Shaping a nanobody against a grass LRR protein

A tyrosine, with its broad aromatic face and polar hydroxyl, marked the modelled binding site on plant intracellular Ras-group-related LRR protein 7 from Poaceae. Near it lay a loop of mixed hydrophobic and charged residues and a short helix. The binder was a nanobody of 118 residues. All structures and outcomes described here were computed, not measured.

The target sequence, possibly one domain of the protein: MGCCSSRSSDSPASRVTRWRSTGIVALRDARLKEVPNEVLQVGNSLRTLDLTNNKLVEIPQEIGTLANMQRLVYVFFHVQP

The starting nanobody: QVQLVQSGGGLVQAGGSLRLSCAASVRLSSILVMGWYRQAPGKQRELVADIYFNGRTNYADSGKGRFTISRDNAKNTVYLQMNRLKPEDTAVYYCHARLFKSLTEDAWGQGTQVTVSS

Numbering runs sequentially along each chain and follows no antibody scheme, so that tyrosine is the target's Tyr74. Every substitution was in the binder, and each variant was built on and compared with the best design so far, called the reference.

The first variant combined S30A in CDR1 with L103I in CDR3. Ser30 had hydrogen-bonded to the target's Gln61, while Leu103 lay against target residues Leu56 through Ile59 and Tyr74, its backbone bonded to that of Val57. Introducing the pair raised predicted affinity, and this variant became the reference. Ile103 kept all the leucine's contacts, Ala30 only grazed Gln61, and the binder's Lys101 lost a salt bridge to the target's Glu58. Isoleucine favors an extended backbone and may have steadied the pairing with Val57, but neither substitution was tested alone.

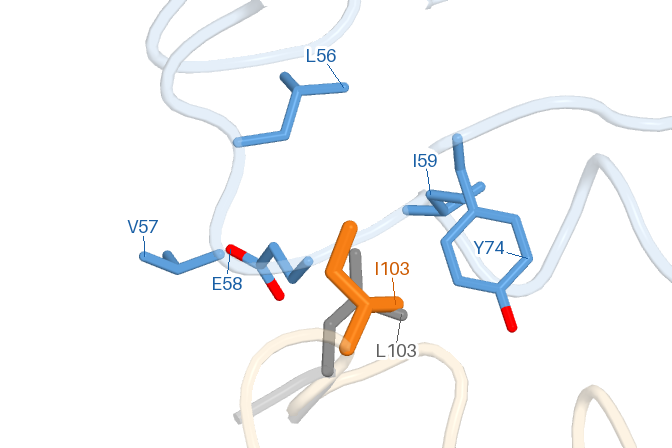
L103I beside target residues Leu56 to Ile59 and Tyr74, with the old side chain gray, the new one orange and the target blue. Throughout, dashed lines are the polar contacts of just the one model drawn; some don't hold up in repeat predictions, and the text doesn't count them.

F100Y added a hydroxyl to a CDR3 ring that rested on the target's Ile59, Gln61 and Gly64, at a position whose backbone bonded to that of Ile59. Predicted affinity weakened greatly, and no reliable pose emerged. The ring probably sat too snugly to accommodate an extra polar group.

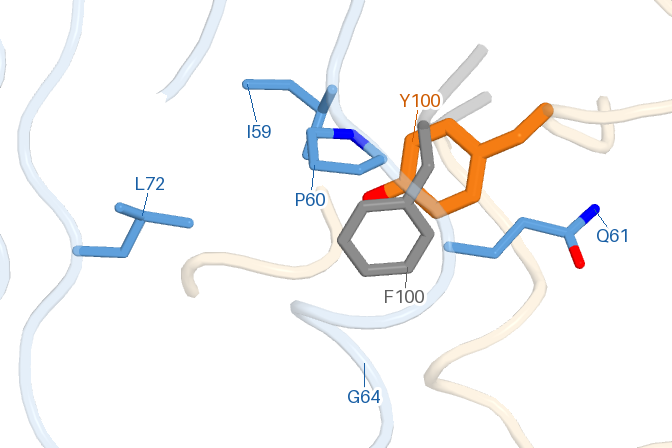
F100Y with the target's Ile59, Gln61, Gly64 and Leu72.

F53V and R56I came together in CDR2. Phe53 had covered the target's Gly64, Met69 and Leu72, and Arg56 had sat near the like charge of the target's Arg71. Computed binding was weaker, and the complex could not be modelled with confidence. Removing a repulsion should help in principle, so the loss of the large ring was the likelier cause, though the pairing left that open.

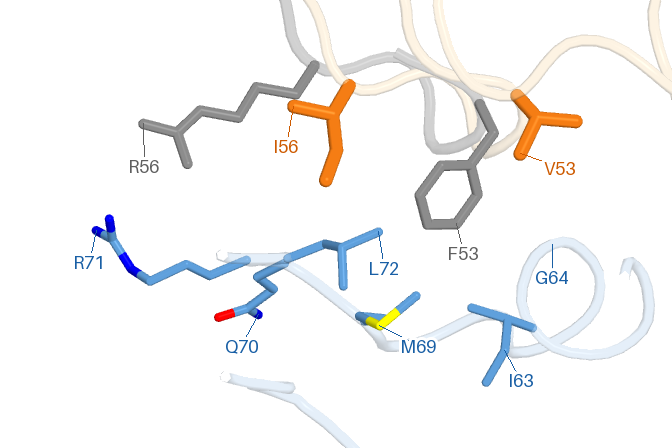
F53V and R56I near the target's Gly64, Met69, Arg71 and Leu72.

L32T put a small polar side chain in CDR1, where leucine had touched the target's Leu72 and Tyr74 in the reference. Introducing it sharply lowered predicted affinity and left the binder's placement uncertain. A hydroxyl may have been costly to bury against these largely nonpolar neighbors.

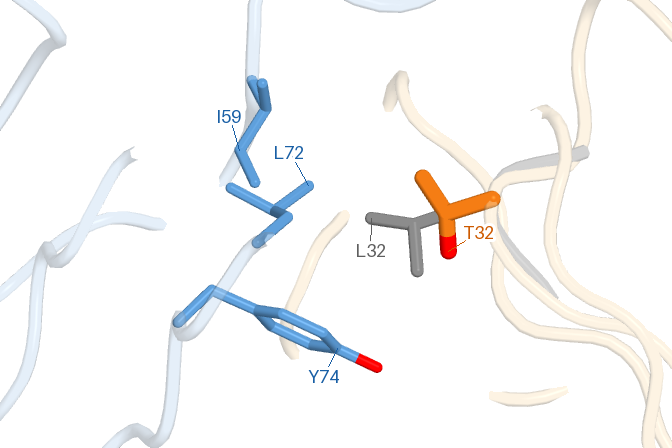
L32T laid onto the earlier design's pose, beside the target's Leu72 and Tyr74.

The next variant paired S29Q in CDR1 with R98Y in CDR3. Ser29 had only brushed the target's Gln61, whereas Arg98 both lay against the target's Tyr74 and hydrogen-bonded to it. The pair greatly weakened predicted affinity, with no dependable pose. Arginine offers a flexible stem and a hydrogen-bonding tip that a rigid ring would struggle to mimic, which plausibly mattered more than the peripheral change at 29.

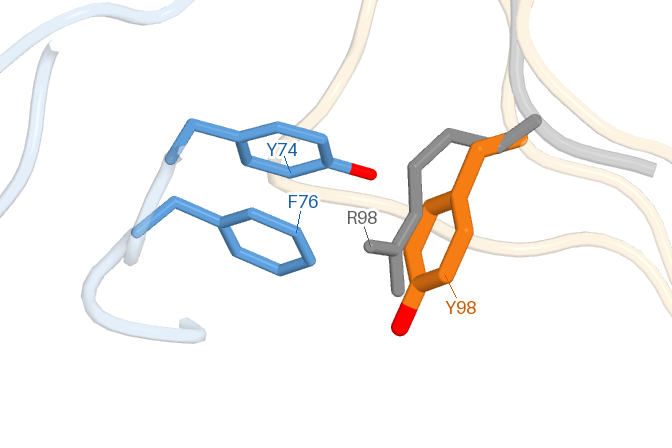
R98Y next to the target's Tyr74 and Phe76.

S29N changed only that serine at the edge of the target's Gln61. Computed binding was essentially unaltered, and the reference stayed. Asn29 did form a hydrogen bond to Gln61, but an exposed bond largely replaces bonds to water, which may be why it brought no gain.

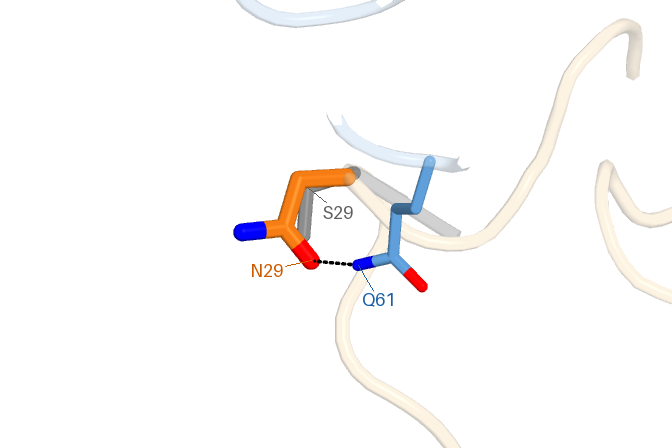
S29N with the target's Gln61.

L32F placed an aromatic ring where leucine met the target's Leu72 and Tyr74. Introducing it lowered predicted affinity. Phe32 still touched both residues, but the binder's Ile103 lost contact with the target's Leu56. The added bulk seemed to shift the fit elsewhere, a reminder to look beyond the substituted residue.

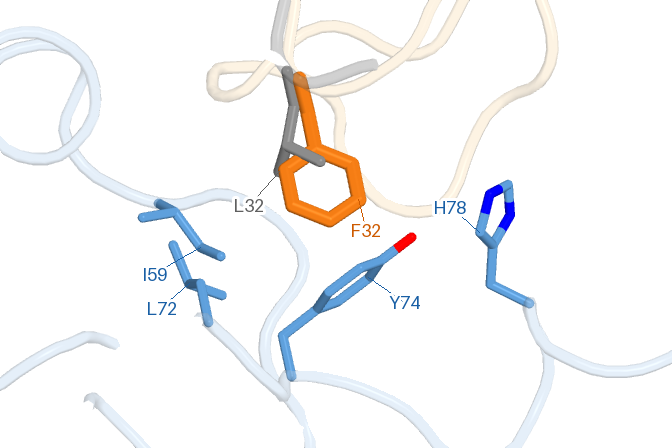
L32F among the target's Ile59, Leu72, Tyr74 and His78.

F100V exchanged the ring lying on the target's Ile59, Gln61 and Gly64 for a short branched group. Predicted affinity fell steeply, and no convincing complex was found. Valine is hydrophobic too, but was probably too short to span the same surface.

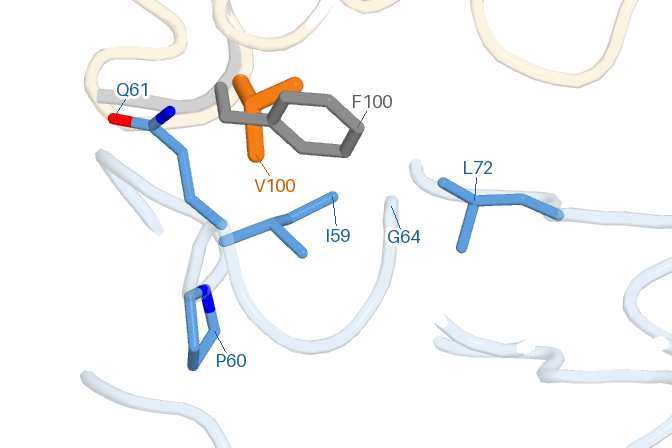
F100V laid onto the earlier design's pose, facing the target's Ile59, Gln61 and Gly64.

I103V and T104Y altered adjacent CDR3 residues. Ile103 had nestled against target residues Leu56 through Ile59 and Tyr74, and Thr104 had touched Val57. Computed binding was far weaker, without a trustworthy pose. Shortening 103 could have left a gap, or a rigid ring at 104 could have crowded the target's loop; the two effects could not be separated.

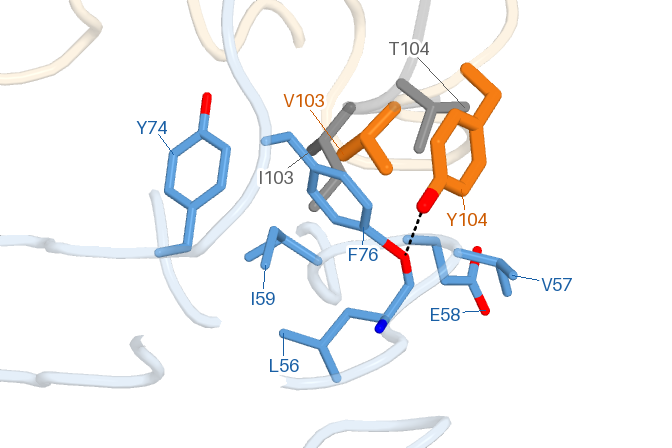
I103V and T104Y with target residues Leu56 to Ile59, Tyr74 and Phe76.

S102N and T104S changed the residues on either side of Ile103. Ser102 had made only glancing contact with the target's Val57 and Glu58, while Thr104 leaned on Val57. Introducing them lowered predicted affinity. Asn102 remained as marginal as the serine, but Ser104 left Val57 and merely grazed the target's Val79. Losing threonine's methyl group was therefore the more likely cause.

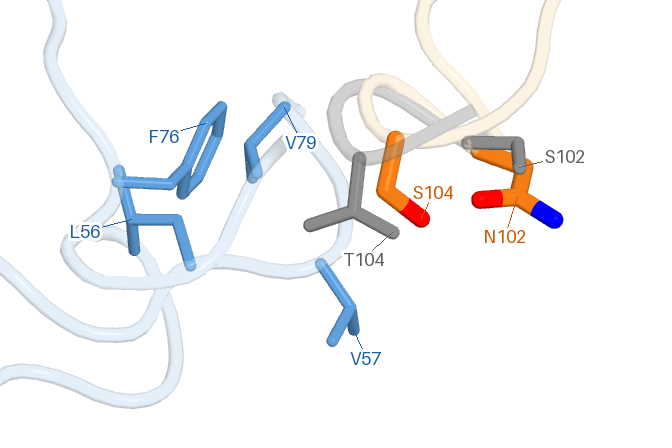
T104S and S102N near the target's Val57, Phe76 and Val79.

N54L in CDR2 was tried with K101A in CDR3. The binder's Asn54 had hydrogen-bonded to the backbone of the target's Met69 and Gln70, and Lys101 now only skimmed target residues Val57 to Ile59. The pair weakened predicted affinity severely, leaving the docking unresolved. Leucine's side chain cannot form hydrogen bonds and probably left those backbone groups unsatisfied, although losing the positive charge near the target's Glu58 may have contributed.

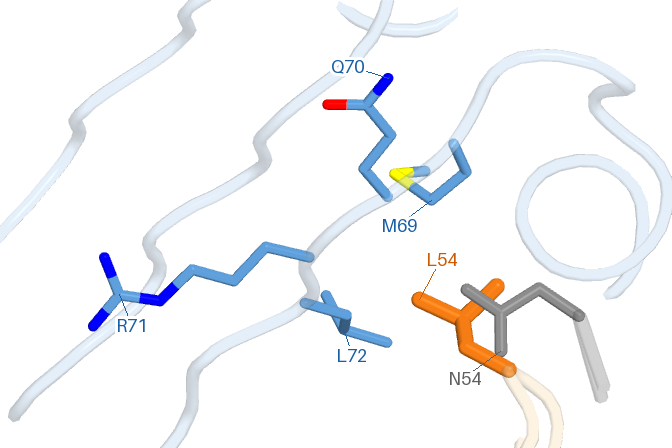
N54L beside target residues Met69 to Leu72.

L32V was combined with Y52E in CDR2. Leu32 had touched the target's Leu72 and Tyr74, while Tyr52 had no lasting target contact. Computed binding was tighter, and this variant became the reference. Val32 touched only Tyr74, and Glu52 stayed clear of the target, so the contacts did not explain the gain, and neither substitution could be credited alone. Still, valine is nearly the shape of threonine, which suggested that polarity, more than size, had been the trouble with L32T.

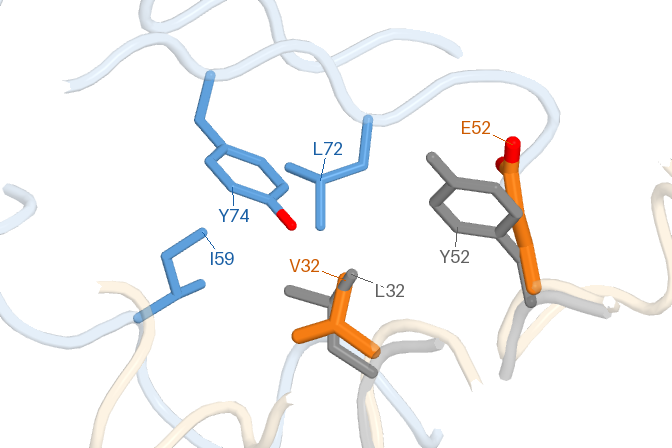
L32V and Y52E, shown with the target's Ile59, Leu72 and Tyr74.

F53M put a flexible chain in place of the ring over the target's Gly64, Met69 and Leu72. Introducing it greatly lowered predicted affinity, and the model settled on no firm pose. Glycine has no side chain and leaves a surface that a flat ring can cover closely, which methionine presumably did less well.

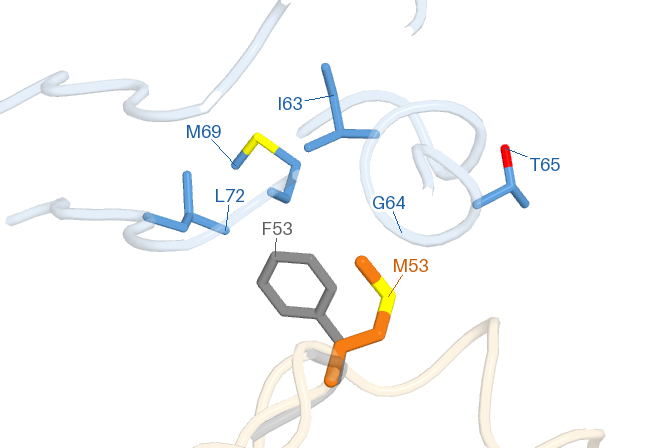
F53M laid onto the earlier design's pose, near the target's Gly64, Met69 and Leu72.

F100H and K101Q followed. Phe100 still rested on the target's Ile59, Gln61 and Gly64, while Lys101 lightly brushed Val57 to Ile59 and Gln61. Predicted affinity weakened drastically, with no credible placement. Histidine is smaller and more polar than phenylalanine. The glutamine's share was unknown, but together with the tyrosine and valine results, this suggested that position 100 needed a full-sized, wholly nonpolar ring.

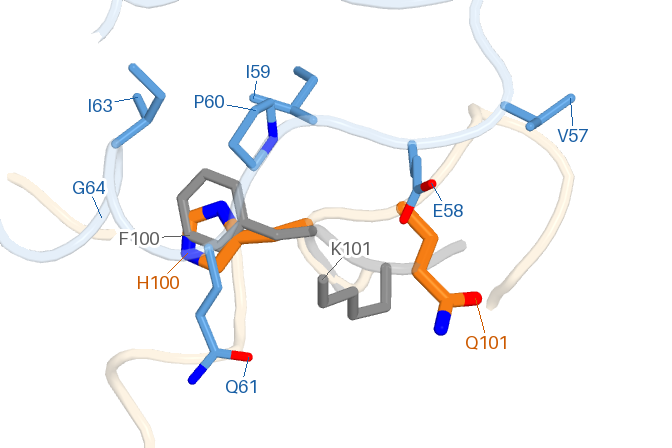
F100H and K101Q laid onto the earlier design's pose, along target residues Val57 to Gln61 and Gly64.

F53H was paired with T104S. Phe53 had covered the target's Gly64, Met69 and Leu72, and Thr104 in this reference touched both Val57 and Phe76. Computed binding was much weaker, and the pose was again uncertain. Both substitutions gave up nonpolar surface, and both positions had been changed in earlier variants that ranked lower, so either could have been responsible.

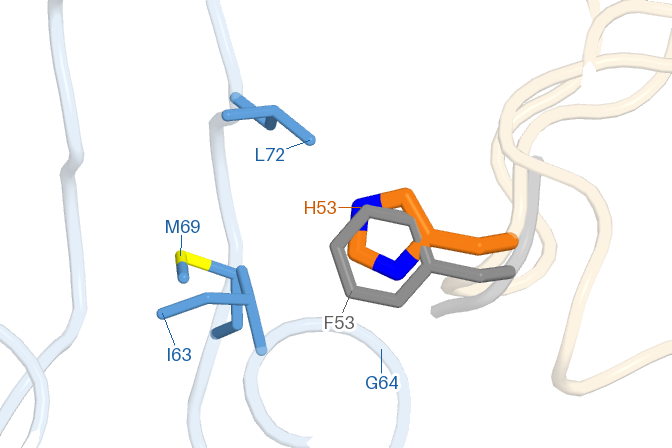
F53H with the target's Ile63, Gly64, Met69 and Leu72.

T104R put a long, positively charged side chain where threonine touched the target's Val57 and Phe76. Introducing it raised predicted affinity, and it joined the reference. Arg104 kept both contacts and added hydrogen bonds to the backbone of the target's Asn54 and Leu56. As a lone substitution, it could take the credit. Its stem likely supplied the packing while its tip reached backbone carbonyls, a combination that neither short serine nor rigid tyrosine would readily offer.

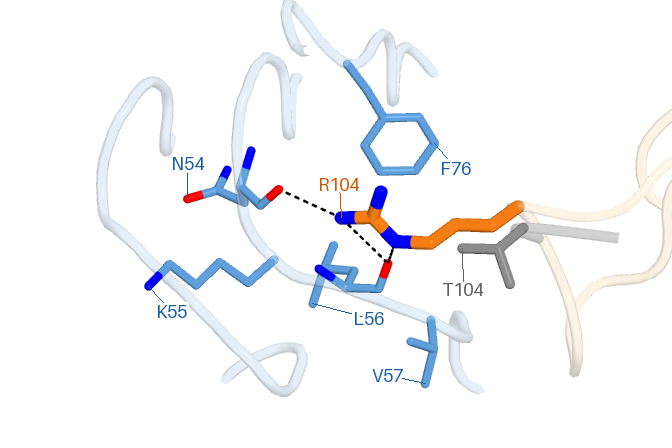
T104R with target residues Asn54 to Val57 and Phe76.

I103M straightened the branched side chain that lay against target residues Leu56 through Ile59, Tyr74 and Phe76. Predicted affinity dropped a long way. Met103 kept the backbone pairing with Val57 and most of the packing, but lost the target's Leu56, and the binder's Arg104 lost its bond to the target's Asn54. A branched shape apparently filled this spot better and helped position its neighbor.

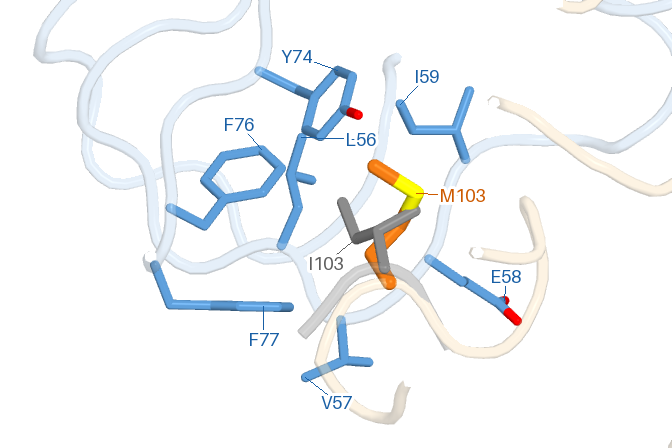
I103M among target residues Leu56 to Ile59, Tyr74 and Phe76.

The best design overall was thus the T104R variant, carrying S30A, L32V, Y52E, L103I and R104 in place of threonine. It was predicted to bind far better than the starting nanobody, with a confidently modelled interface.

Its sequence: QVQLVQSGGGLVQAGGSLRLSCAASVRLSAIVVMGWYRQAPGKQRELVADIEFNGRTNYADSGKGRFTISRDNAKNTVYLQMNRLKPEDTAVYYCHARLFKSIREDAWGQGTQVTVSS

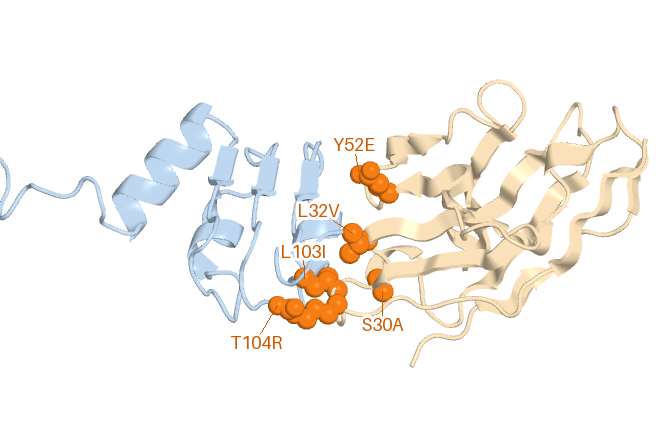
The whole final complex, with the target pale blue, the binder pale orange and the side chains that differ from the start as orange spheres.

For this target, the predictions favored a CDR3 that paired its backbone with the target's Val57 and Ile59. Within it, they favored phenylalanine at 100 over the target's Ile59, Gln61 and Gly64, a branched hydrophobe such as isoleucine at 103 reaching Leu56, and arginine at 104 to combine packing with bonds to the target's backbone. In CDR2 they favored phenylalanine at 53 on the target's Gly64, Met69 and Leu72. Against the target's Tyr74, a modest aliphatic residue such as valine suited position 32. The binder's Asn54 and Arg98 also looked worth keeping, though each was changed only in a pair.

The predictions argued against replacing either phenylalanine, placing a polar or bulky group at 32, using methionine at 103 and, less certainly, shrinking 104 to serine. Side-chain hydrogen bonds from CDR1 to the target's Gln61 appeared dispensable.